# Redesigning a nanobody against a cupin domain, one trial at a time

The target is a cupin domain-containing protein from a Gemmatimonadota bacterium. Cupins are a large family built on a small β-barrel fold.

Target sequence: MDHPISTPQHLAKLVDYQDGSVVSRVLFRGPGGTITLFAFAEGQGLSEHTNPNDAVVQILDGEVSIRIAETIHHVEEGGVLHLPPSVPHALLEGAPFKMLLTLLKVPPRED

The binder is a nanobody, a single antibody domain of 113 residues that usually meets its target through three loops, CDR1, CDR2 and CDR3.

Starting design: EVQLVESGGGVVQPGGSLRLSCVASRIKLRIHEVAWYRQTPGNQRDWLATIAQSGGTDYADSVKGRFTVSRDNAKNTVYLQMNSLRPEDTALYYCRDEVWDYWGQGTLVTVSS

Co-folded model of the target and the binder:
């Protein structure tokens, strides 16, 4: 892409579903974290894993069940969910959905 | 647990070539943006190259034309092809998942005359 996103955009329209696949698009990357847009086609999910950073998921289209530790959270369009650091989580397979993932990093402080 | 593992490092003469591999476990690299970095003693990690989920690539000026990043989704692997190596390319090379900030342990490349 020859230019960054510098004008207002509709998030869900920036990514399209691809059958049998997950599409991702990094919207912003900096020292404080990343913002990534996803489109998960029907039957697509993300296997259980951990991450040392805070992550925030916002559902832009469709719906998804997200397991955090042993609890399953159903998140509908417009919903937001925090994925705590170092706690196992998974995005369960099911209906198609689009999400915005915000990963929050805190660089070491220098006094 | 998620692991990224680099391999393919070694000792090579100036002008030589190496191909590094980064393989992931427990996550699918096909849906991520992956980058290569390198680190020399006493310095911070320097960004070298990135491959986006779409397959688009970007490179630091210091390696353009010599290094090529690519991906093989069937093998869950990202590659760094390094050509025309110079002694200043000697470093510990890391791959990183830019979406989730996972890092590999690194593979050492030594270019000695």
């Amino acid at each position: 892409m020859d230019h960054p996103i510098s004008t207002p955009q509709h998030l869900a329209k920036l990514v399209d579903y691809q059958d049998g696949s997950v599409v991702s698009r990094v919207l912003f990357r900096g020292p404080g974290g990343t913002i990534t847009l996803f489109a998960f086609a029907e039957g697509q999910g993300l296997s259980e894993h951990t991450n040392p950073n805070d992550a925030v998921v916002q559902i832009l289209d469709g719906e998804v069940s997200i397991r955090i530790a042993e609890t399953i959270h159903h998140v509908e369009e417009g919903g937001v969910l925090h994925l705590p650091p170092s706690v196992p989580h998974a995005l369960l397979e099911g209906a198609p959905f689009k999400m915005l993932l915000t990963l929050l990093k805190v660089p070491p402080r220098e006094d | 647990e998620v692991q990224l593992v680099e391999s393919g490092g070694g000792v090579v003469q100036p002008g030589g070539s190496l191909r590094l591999s980064c393989v992931a476990s427990r996550i699918k690299l096909r849906i991520h943006e992956v980058a290569w970095y390198r680190q020399t003693p006493g310095n911070q990690r320097d960004w070298l190259a990135t491959i986006a989920q779409s397959g688009g690539t970007d490179y630091a000026d210091s390696v353009k034309g010599r290094f090529t990043v690519s991906r093989d989704n069937a093998k869950n692997t990202v590659y760094l092809q390094m050509n025309s190596l110079r002694p200043e390319d000697t470093a510990l090379y890391y791959c990183r998942d830019e979406v989730w900030d996972y890092w590999g342990q690194g593979t050492l490349v030594t270019v000695s005359s």

Residue numbers simply count along each chain and follow no antibody numbering scheme. Every structure and every effect on binding described here is computed from models, and none has been tested at the bench.

The starting design is the first template. Modelling does not place it reliably on the target, so its contacts are unknown. Each trial edits the current template, and a variant replaces it only if it is predicted to bind better.

## Trial 1: R30→P

What happens when a charged, flexible arginine in CDR1 becomes a rigid, uncharged proline? With no dependable pose, nothing can be said about what R30 touches.

Prediction: the variant is expected to bind about as well as the template, which stays in place. P30 has no reliable contacts either. The swap removes a positive charge and a long side chain, yet the models offer no structural reason for the even result.

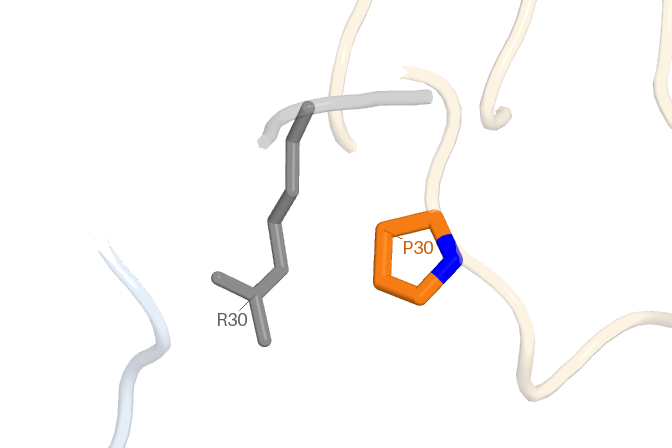
Close-up of R30→P, with the old side chain in gray and the new one in orange; no target residue (these would be blue) is close enough to be drawn. In every panel, a dashed line is a polar contact in that particular model; a bond that most other predictions lack is treated as absent in the text.

## Trial 2: W100→S and Y102→S

Does CDR3 need its two large aromatic residues, or will small, polar serines do? W100 and Y102 sit near the loop's end, and their partners on the target are still unknown.

Prediction: this double variant is expected to be a weaker binder, so the template is kept. The serines have no dependable contacts. Losing two aromatic side chains at once probably removes surface that could be buried, but the pair cannot show which loss matters more.

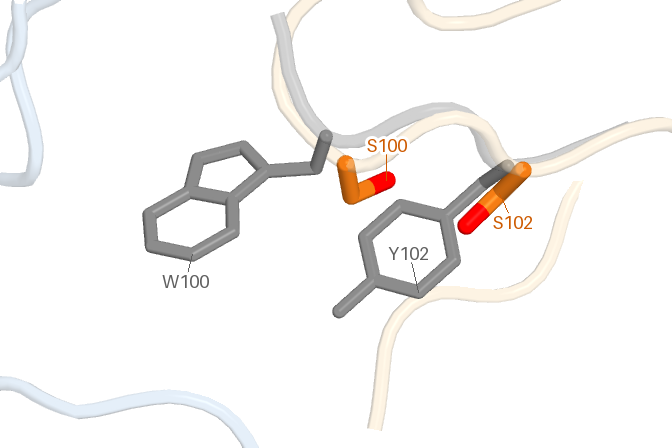
Close-up of W100→S and Y102→S; no target residue is close enough to be drawn.

## Trial 3: Y102→E

What if Y102 alone changes, from an aromatic residue with a hydroxyl to a negatively charged glutamate? The template still gives no trustworthy view of what this CDR3 tyrosine touches.

Prediction: a weaker binder than the template is expected, and the edit is not carried forward. No reliable contact appears for E102. Since this is a single edit, the loss belongs to position 102, and a likely reason is that a charged side chain cannot replace an aromatic one there.

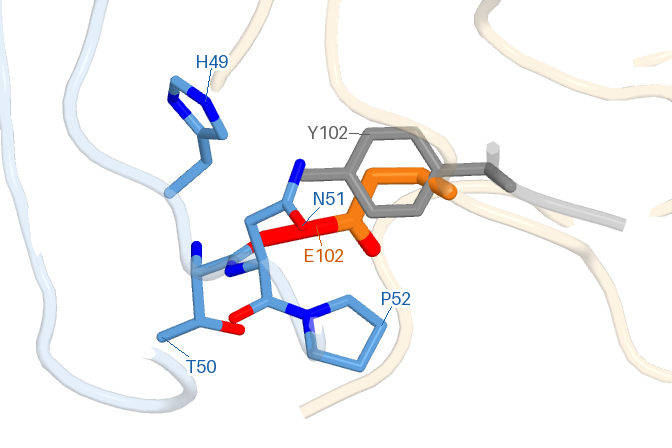
Close-up of Y102→E, with target residues H49, T50, N51 and P52.

## Trial 4: E33→M and D101→S

Can the binder give up two negative charges, one in CDR1 and one in CDR3? E33 becomes a nonpolar methionine and D101 a small, neutral serine. Neither acidic residue has a known partner at this stage.

Prediction: the variant is expected to be a weaker binder, and the template stands. The new residues have no dependable contacts. One or both acids may be answering positive charge on the target, though this trial cannot say which.

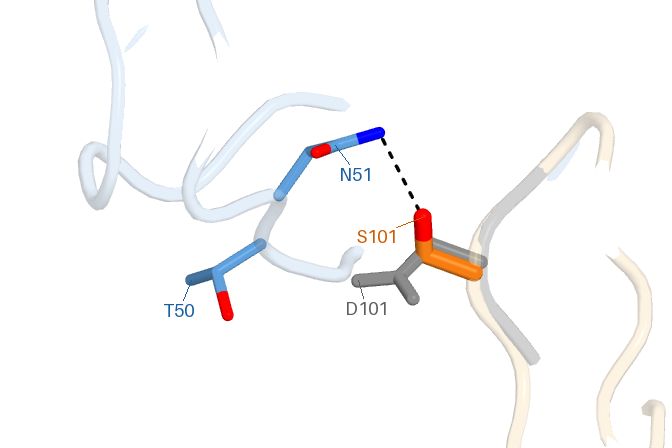
Close-up of D101→S, with target residues T50 and N51.

## Trial 5: I31→H and Y102→F

Is the ring of Y102 enough without its hydroxyl, and can the nonpolar I31 in CDR1 become a polar histidine? Contacts for both template residues remain unresolved.

Prediction: weaker binding than the template is expected, so neither edit is kept. The models give no reliable contacts for H31 or F102. Phenylalanine keeps the aromatic ring but cannot hydrogen-bond through its side chain, which may contribute, although I31→H could equally be responsible.

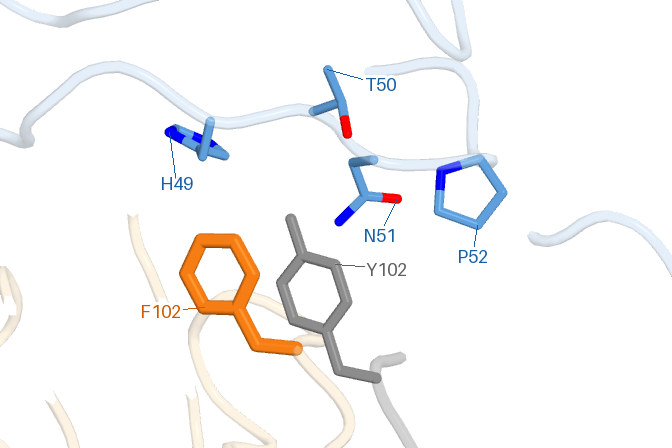
Close-up of Y102→F, with target residues H49, T50, N51 and P52.

## Trial 6: K28→P

What does a proline do at the start of CDR1, in place of a long, positively charged lysine? K28 has no contacts that can be trusted in the template.

Prediction: the variant is expected to be a much stronger binder, and it becomes the new template. The modelled complex now has a dependable pose, in which P28 rests against the target's L46. A plausible reason is that a nonpolar side chain suits a leucine better than a charged one does.

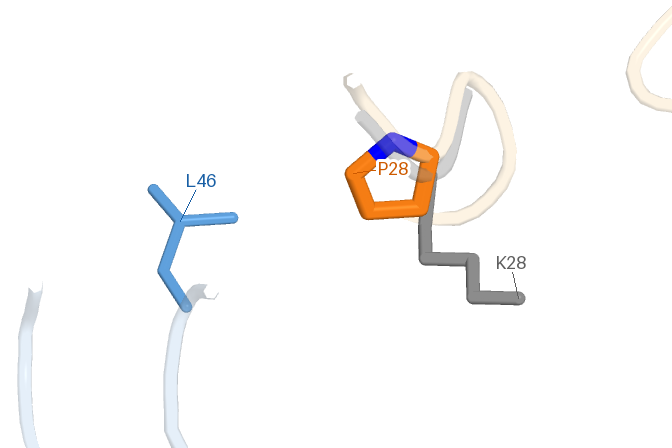
Close-up of K28→P, with target residue L46.

## Trial 7: D58→Y and W100→F

Can CDR2 take a bulky tyrosine at position 58 while CDR3 trades one aromatic residue for a smaller one? In the template, D58 makes only marginal contact with the target's M1. W100 lies against the target's L46, H49, N51 and L101, and its backbone hydrogen-bonds to N51.

Prediction: a much weaker binder is expected, and the template is unchanged. The reliable pose disappears, so neither new residue has contacts to compare. The pair leaves the cause open: the acid at 58 and the tryptophan at 100 are lost together.

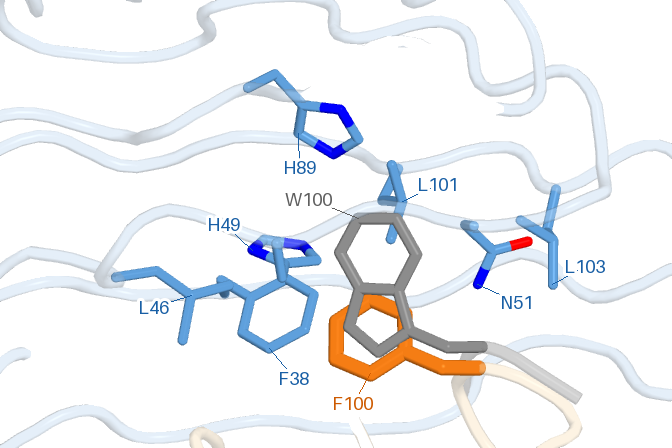
Close-up of W100→F, with target residues F38, L46, H49, N51, H89, L101 and L103.

## Trial 8: E33→Q and V99→Y

Will a neutral glutamine serve in place of E33, and is there room for a tyrosine at V99? E33 in CDR1 contacts the target's V26 and forms a salt bridge with R29. V99 in CDR3 makes a backbone hydrogen bond to T34 and nestles against T36 and F38.

Prediction: the variant is expected to bind much less well than the template, which is retained. No dependable pose survives. Glutamine cannot form a salt bridge with R29, a likely part of the loss, but the much larger tyrosine may matter as well.

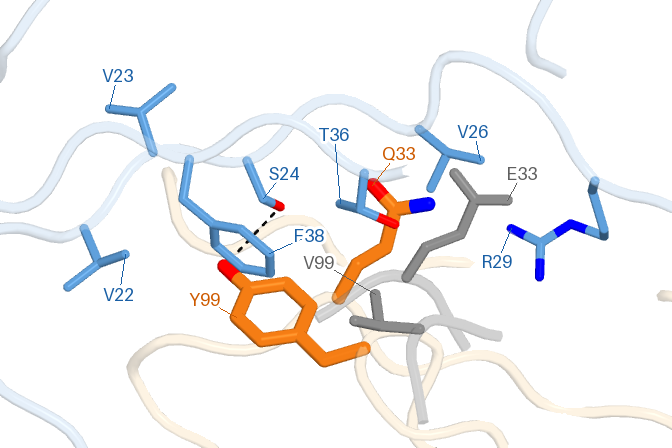
Close-up of E33→Q and V99→Y, with target residues V22, V23, S24, V26, R29, T36 and F38.

## Trial 9: H32→F and V99→S

How does the site respond to a more nonpolar CDR1 and a more polar CDR3? H32 only grazes the target's S24 and F38. V99 keeps its backbone hydrogen bond to T34 and its contacts with T36 and F38.

Prediction: this is expected to be a stronger binder, and both edits enter the template. F32 now sits against the target's F38 and L46. S99 keeps the bond to T34 and gains a hydrogen bond to T36, but no longer reaches F38. Nearby, the backbone of E98 bonds to T34, and W100 swaps H49 for A55. A nonpolar aromatic ring facing F38 and L46 is a reasonable explanation, though the two edits are not separated.

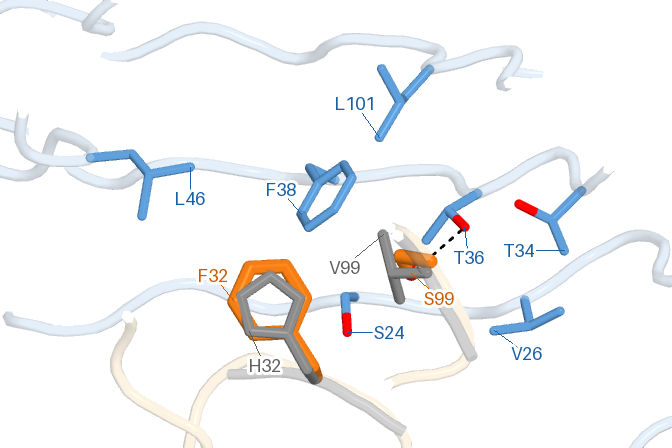
Close-up of H32→F and V99→S, with target residues S24, V26, T34, T36, F38, L46 and L101.

## Trial 10: E98→N and S99→Y

Can E98 lose its charge while its neighbor S99 grows into a tyrosine? E98 forms a salt bridge with the target's R29 and a backbone hydrogen bond to T34. S99 bonds to T34 through its backbone, and also hydrogen-bonds to and touches T36.

Prediction: the variant is expected to be a much weaker binder, so the template carries on. Its pose is not dependable. Neutral asparagine cannot pair with R29 as a charged residue does, which probably hurts, while the share due to the bulky tyrosine is unknown.

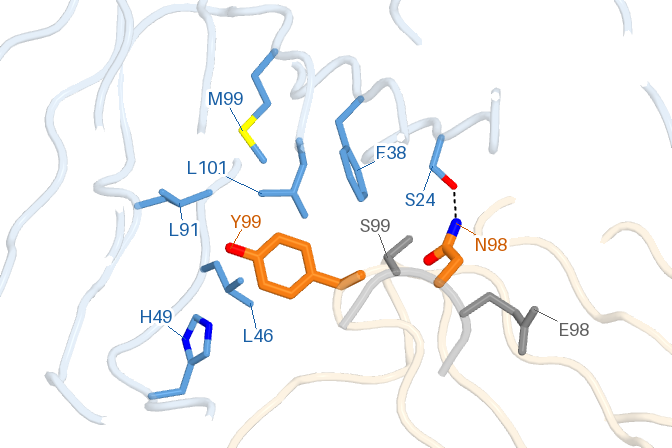
Close-up of E98→N and S99→Y, with target residues S24, F38, L46, H49, L91, M99 and L101.

## Trial 11: D101→N

How much does a single charge matter if the side chain keeps almost the same size? D101 in CDR3 both touches the target's K105 and forms a salt bridge with it.

Prediction: a much weaker binder is expected, and D101 stays. N101 still touches K105, but the salt bridge is gone. With only one edit and nearly unchanged size, the lost negative charge is the most likely reason.

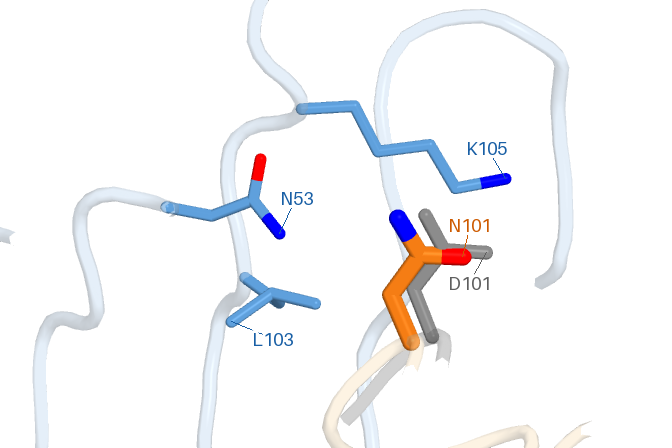
Close-up of D101→N, with target residues N53, L103 and K105.

## Trial 12: E98→D

Does the acid facing R29 need glutamate's length, or only its charge? E98 holds its salt bridge with the target's R29 and its backbone hydrogen bond to T34.

Prediction: binding is expected to be about equal to the template's, so E98 is kept. D98 preserves both interactions and also lies against R29. The shared negative charge probably explains why the shorter side chain makes little difference.

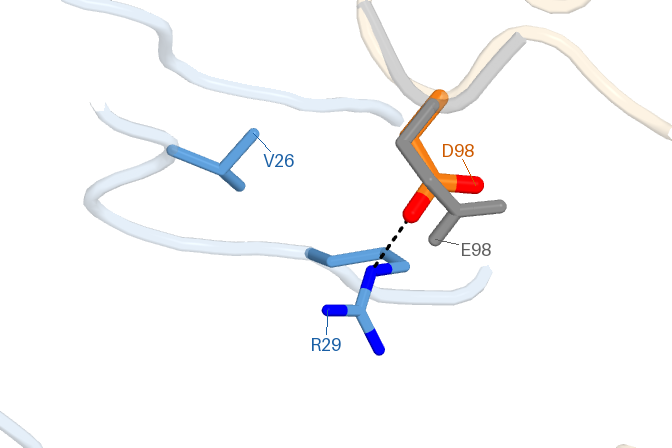
Close-up of E98→D, with target residues V26 and R29.

## Trial 13: S99→P and W100→L

What if the middle of CDR3 becomes a proline followed by a leucine? S99 bonds to the target's T34 through its backbone and to T36. W100 covers L46, N51, A55, H89, L101 and L103, with a backbone hydrogen bond to N51.

Prediction: the variant is expected to be a stronger binder, and both edits join the template. P99 contacts V26 and T36 and keeps the backbone bond to T34. L100 retains only its backbone bond to N51. Elsewhere, F32 leaves L46 and E98 loses its backbone bond to T34. Nonpolar P99 beside V26 may help, but with so many contacts lost, the gain is not fully explained.

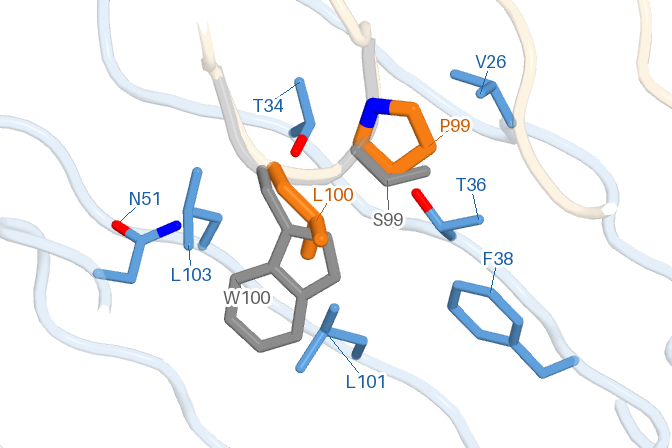
Close-up of S99→P and W100→L, with target residues V26, T34, T36, F38, N51, L101 and L103.

## Trial 14: F32→L and E98→Q

Can leucine replace the aromatic F32 while E98 becomes neutral? F32 sits against the target's F38, and E98 forms its salt bridge with R29.

Prediction: much weaker binding than the template's is expected, and neither edit is adopted. Neither new residue has a reliable placement. Glutamine's lack of charge would cost the pairing with R29, a likely contributor, but the effect of losing the aromatic ring cannot be separated from it.

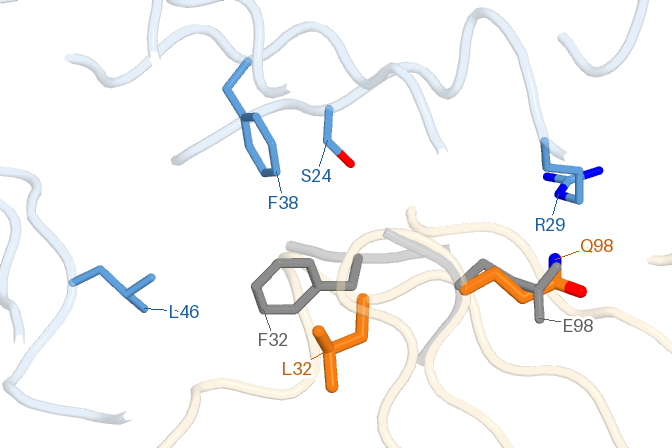
Close-up of F32→L and E98→Q, with target residues S24, R29, F38 and L46.

## Trial 15: F32→V and Q53→H

What follows when F32 shrinks to valine and Q53 in CDR2 becomes histidine? F32 rests on the target's F38. The side chain of Q53 hydrogen-bonds to the backbone of V22 and S24 and touches V23 and S24.

Prediction: the variant is expected to be a far weaker binder, leaving the template as it was. V32 scarcely meets S24, and H53 keeps only V23. P28 also loses L46. The small valine probably cannot fill the place of a phenylalanine, and the lost hydrogen bonds at position 53 may add to the damage.

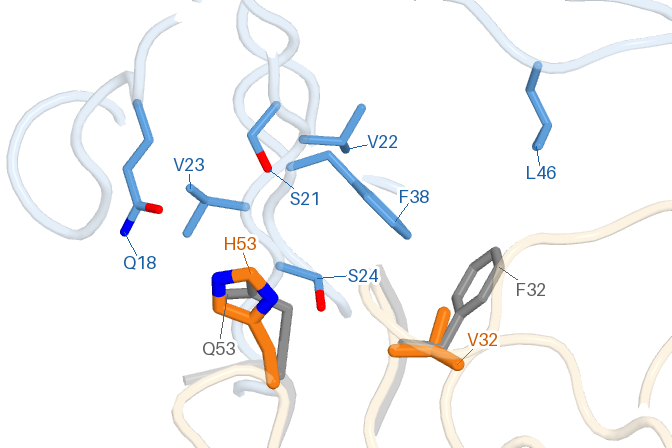
Close-up of F32→V and Q53→H, with target residues Q18, S21, V22, V23, S24, F38 and L46.

## Trial 16: E33→D and E98→Y

Both of these glutamates pair with the target's R29, so what if one is shortened and the other loses its charge? E33, which also contacts V26, becomes aspartate, and E98 becomes tyrosine.

Prediction: a much weaker binder is expected, and both glutamates remain. D33 still touches V26 but lies near the target's D2, a like charge. Y98 touches and hydrogen-bonds to R29. Q53 loses V23 and its bond to the backbone of S24, while P99 loses V26. The likeliest reason is that neither salt bridge to R29 remains.

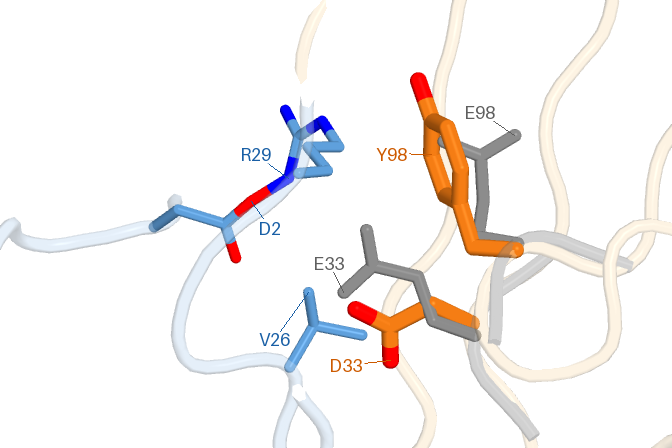
Close-up of E33→D and E98→Y, with target residues D2, V26 and R29.

## Trial 17: L100→S

Does the side chain at position 100 matter when its only listed contact comes from the backbone? L100 in CDR3 makes a backbone hydrogen bond to the target's N51.

Prediction: the variant is expected to be a much weaker binder, so L100 stays. S100 has no dependable pose. Polar serine may suit this spot less well than nonpolar leucine, but the template's contacts do not explain so large a drop.

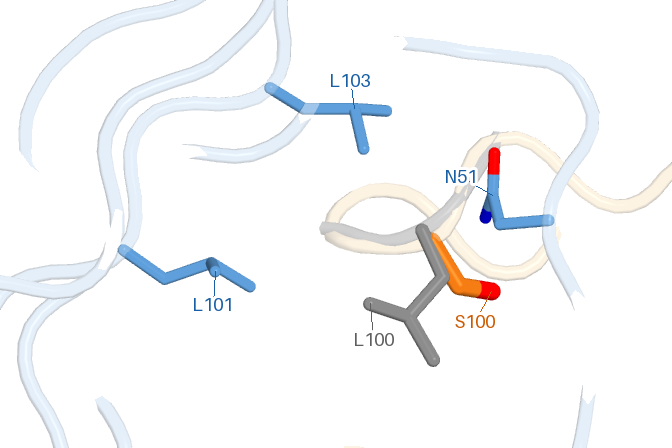
Close-up of L100→S, with target residues N51, L101 and L103.

## The final design

The best design overall is the template from trial 13, with K28→P, H32→F, V99→P and W100→L relative to the start. It is expected to be a much stronger binder than the starting design, and its modelled pose is a confident one.

Final design: EVQLVESGGGVVQPGGSLRLSCVASRIPLRIFEVAWYRQTPGNQRDWLATIAQSGGTDYADSVKGRFTVSRDNAKNTVYLQMNSLRPEDTALYYCRDEPLDYWGQGTLVTVSS

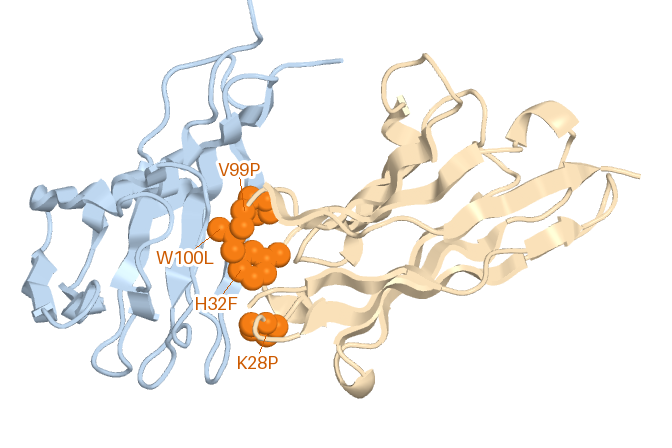
The whole final complex, with the target in pale blue, the binder in pale orange, and the side chains that differ from the start as orange spheres.

## What this target wants from a binder

The predictions favor a binder that matches charge at two points and places nonpolar side chains between them. The target's R29, on a strand, calls for negative charge. E33 and E98 both supply it, and aspartate does equally well at 98, whereas every neutral replacement there comes with a large predicted loss, always alongside another edit. The target's K105 wants an acid too: D101→N, tested alone, is the clearest evidence. R96, left near K105 in the final design, is a like charge and a possible weak spot that no trial examines.

In CDR1, the predictions favor a nonpolar residue at 28, where proline meets L46, and an aromatic one at 32, where phenylalanine meets F38. Leucine and valine at 32 both appear in much weaker variants, though never alone. I31 touches V22 and bonds through its backbone to S24, so a nonpolar residue is a sensible default there.

In CDR2, Q53 is worth keeping for its side-chain hydrogen bonds to the backbone of V22 and S24. In CDR3, position 99 favors something compact, with proline in the best design and tyrosine best avoided. Position 100 favors leucine over serine, for reasons the contacts leave unclear. Y102 should stay a tyrosine: its side chain hydrogen-bonds to the backbone of T50, and glutamate, phenylalanine and serine all appear in weaker variants, with only glutamate tested alone.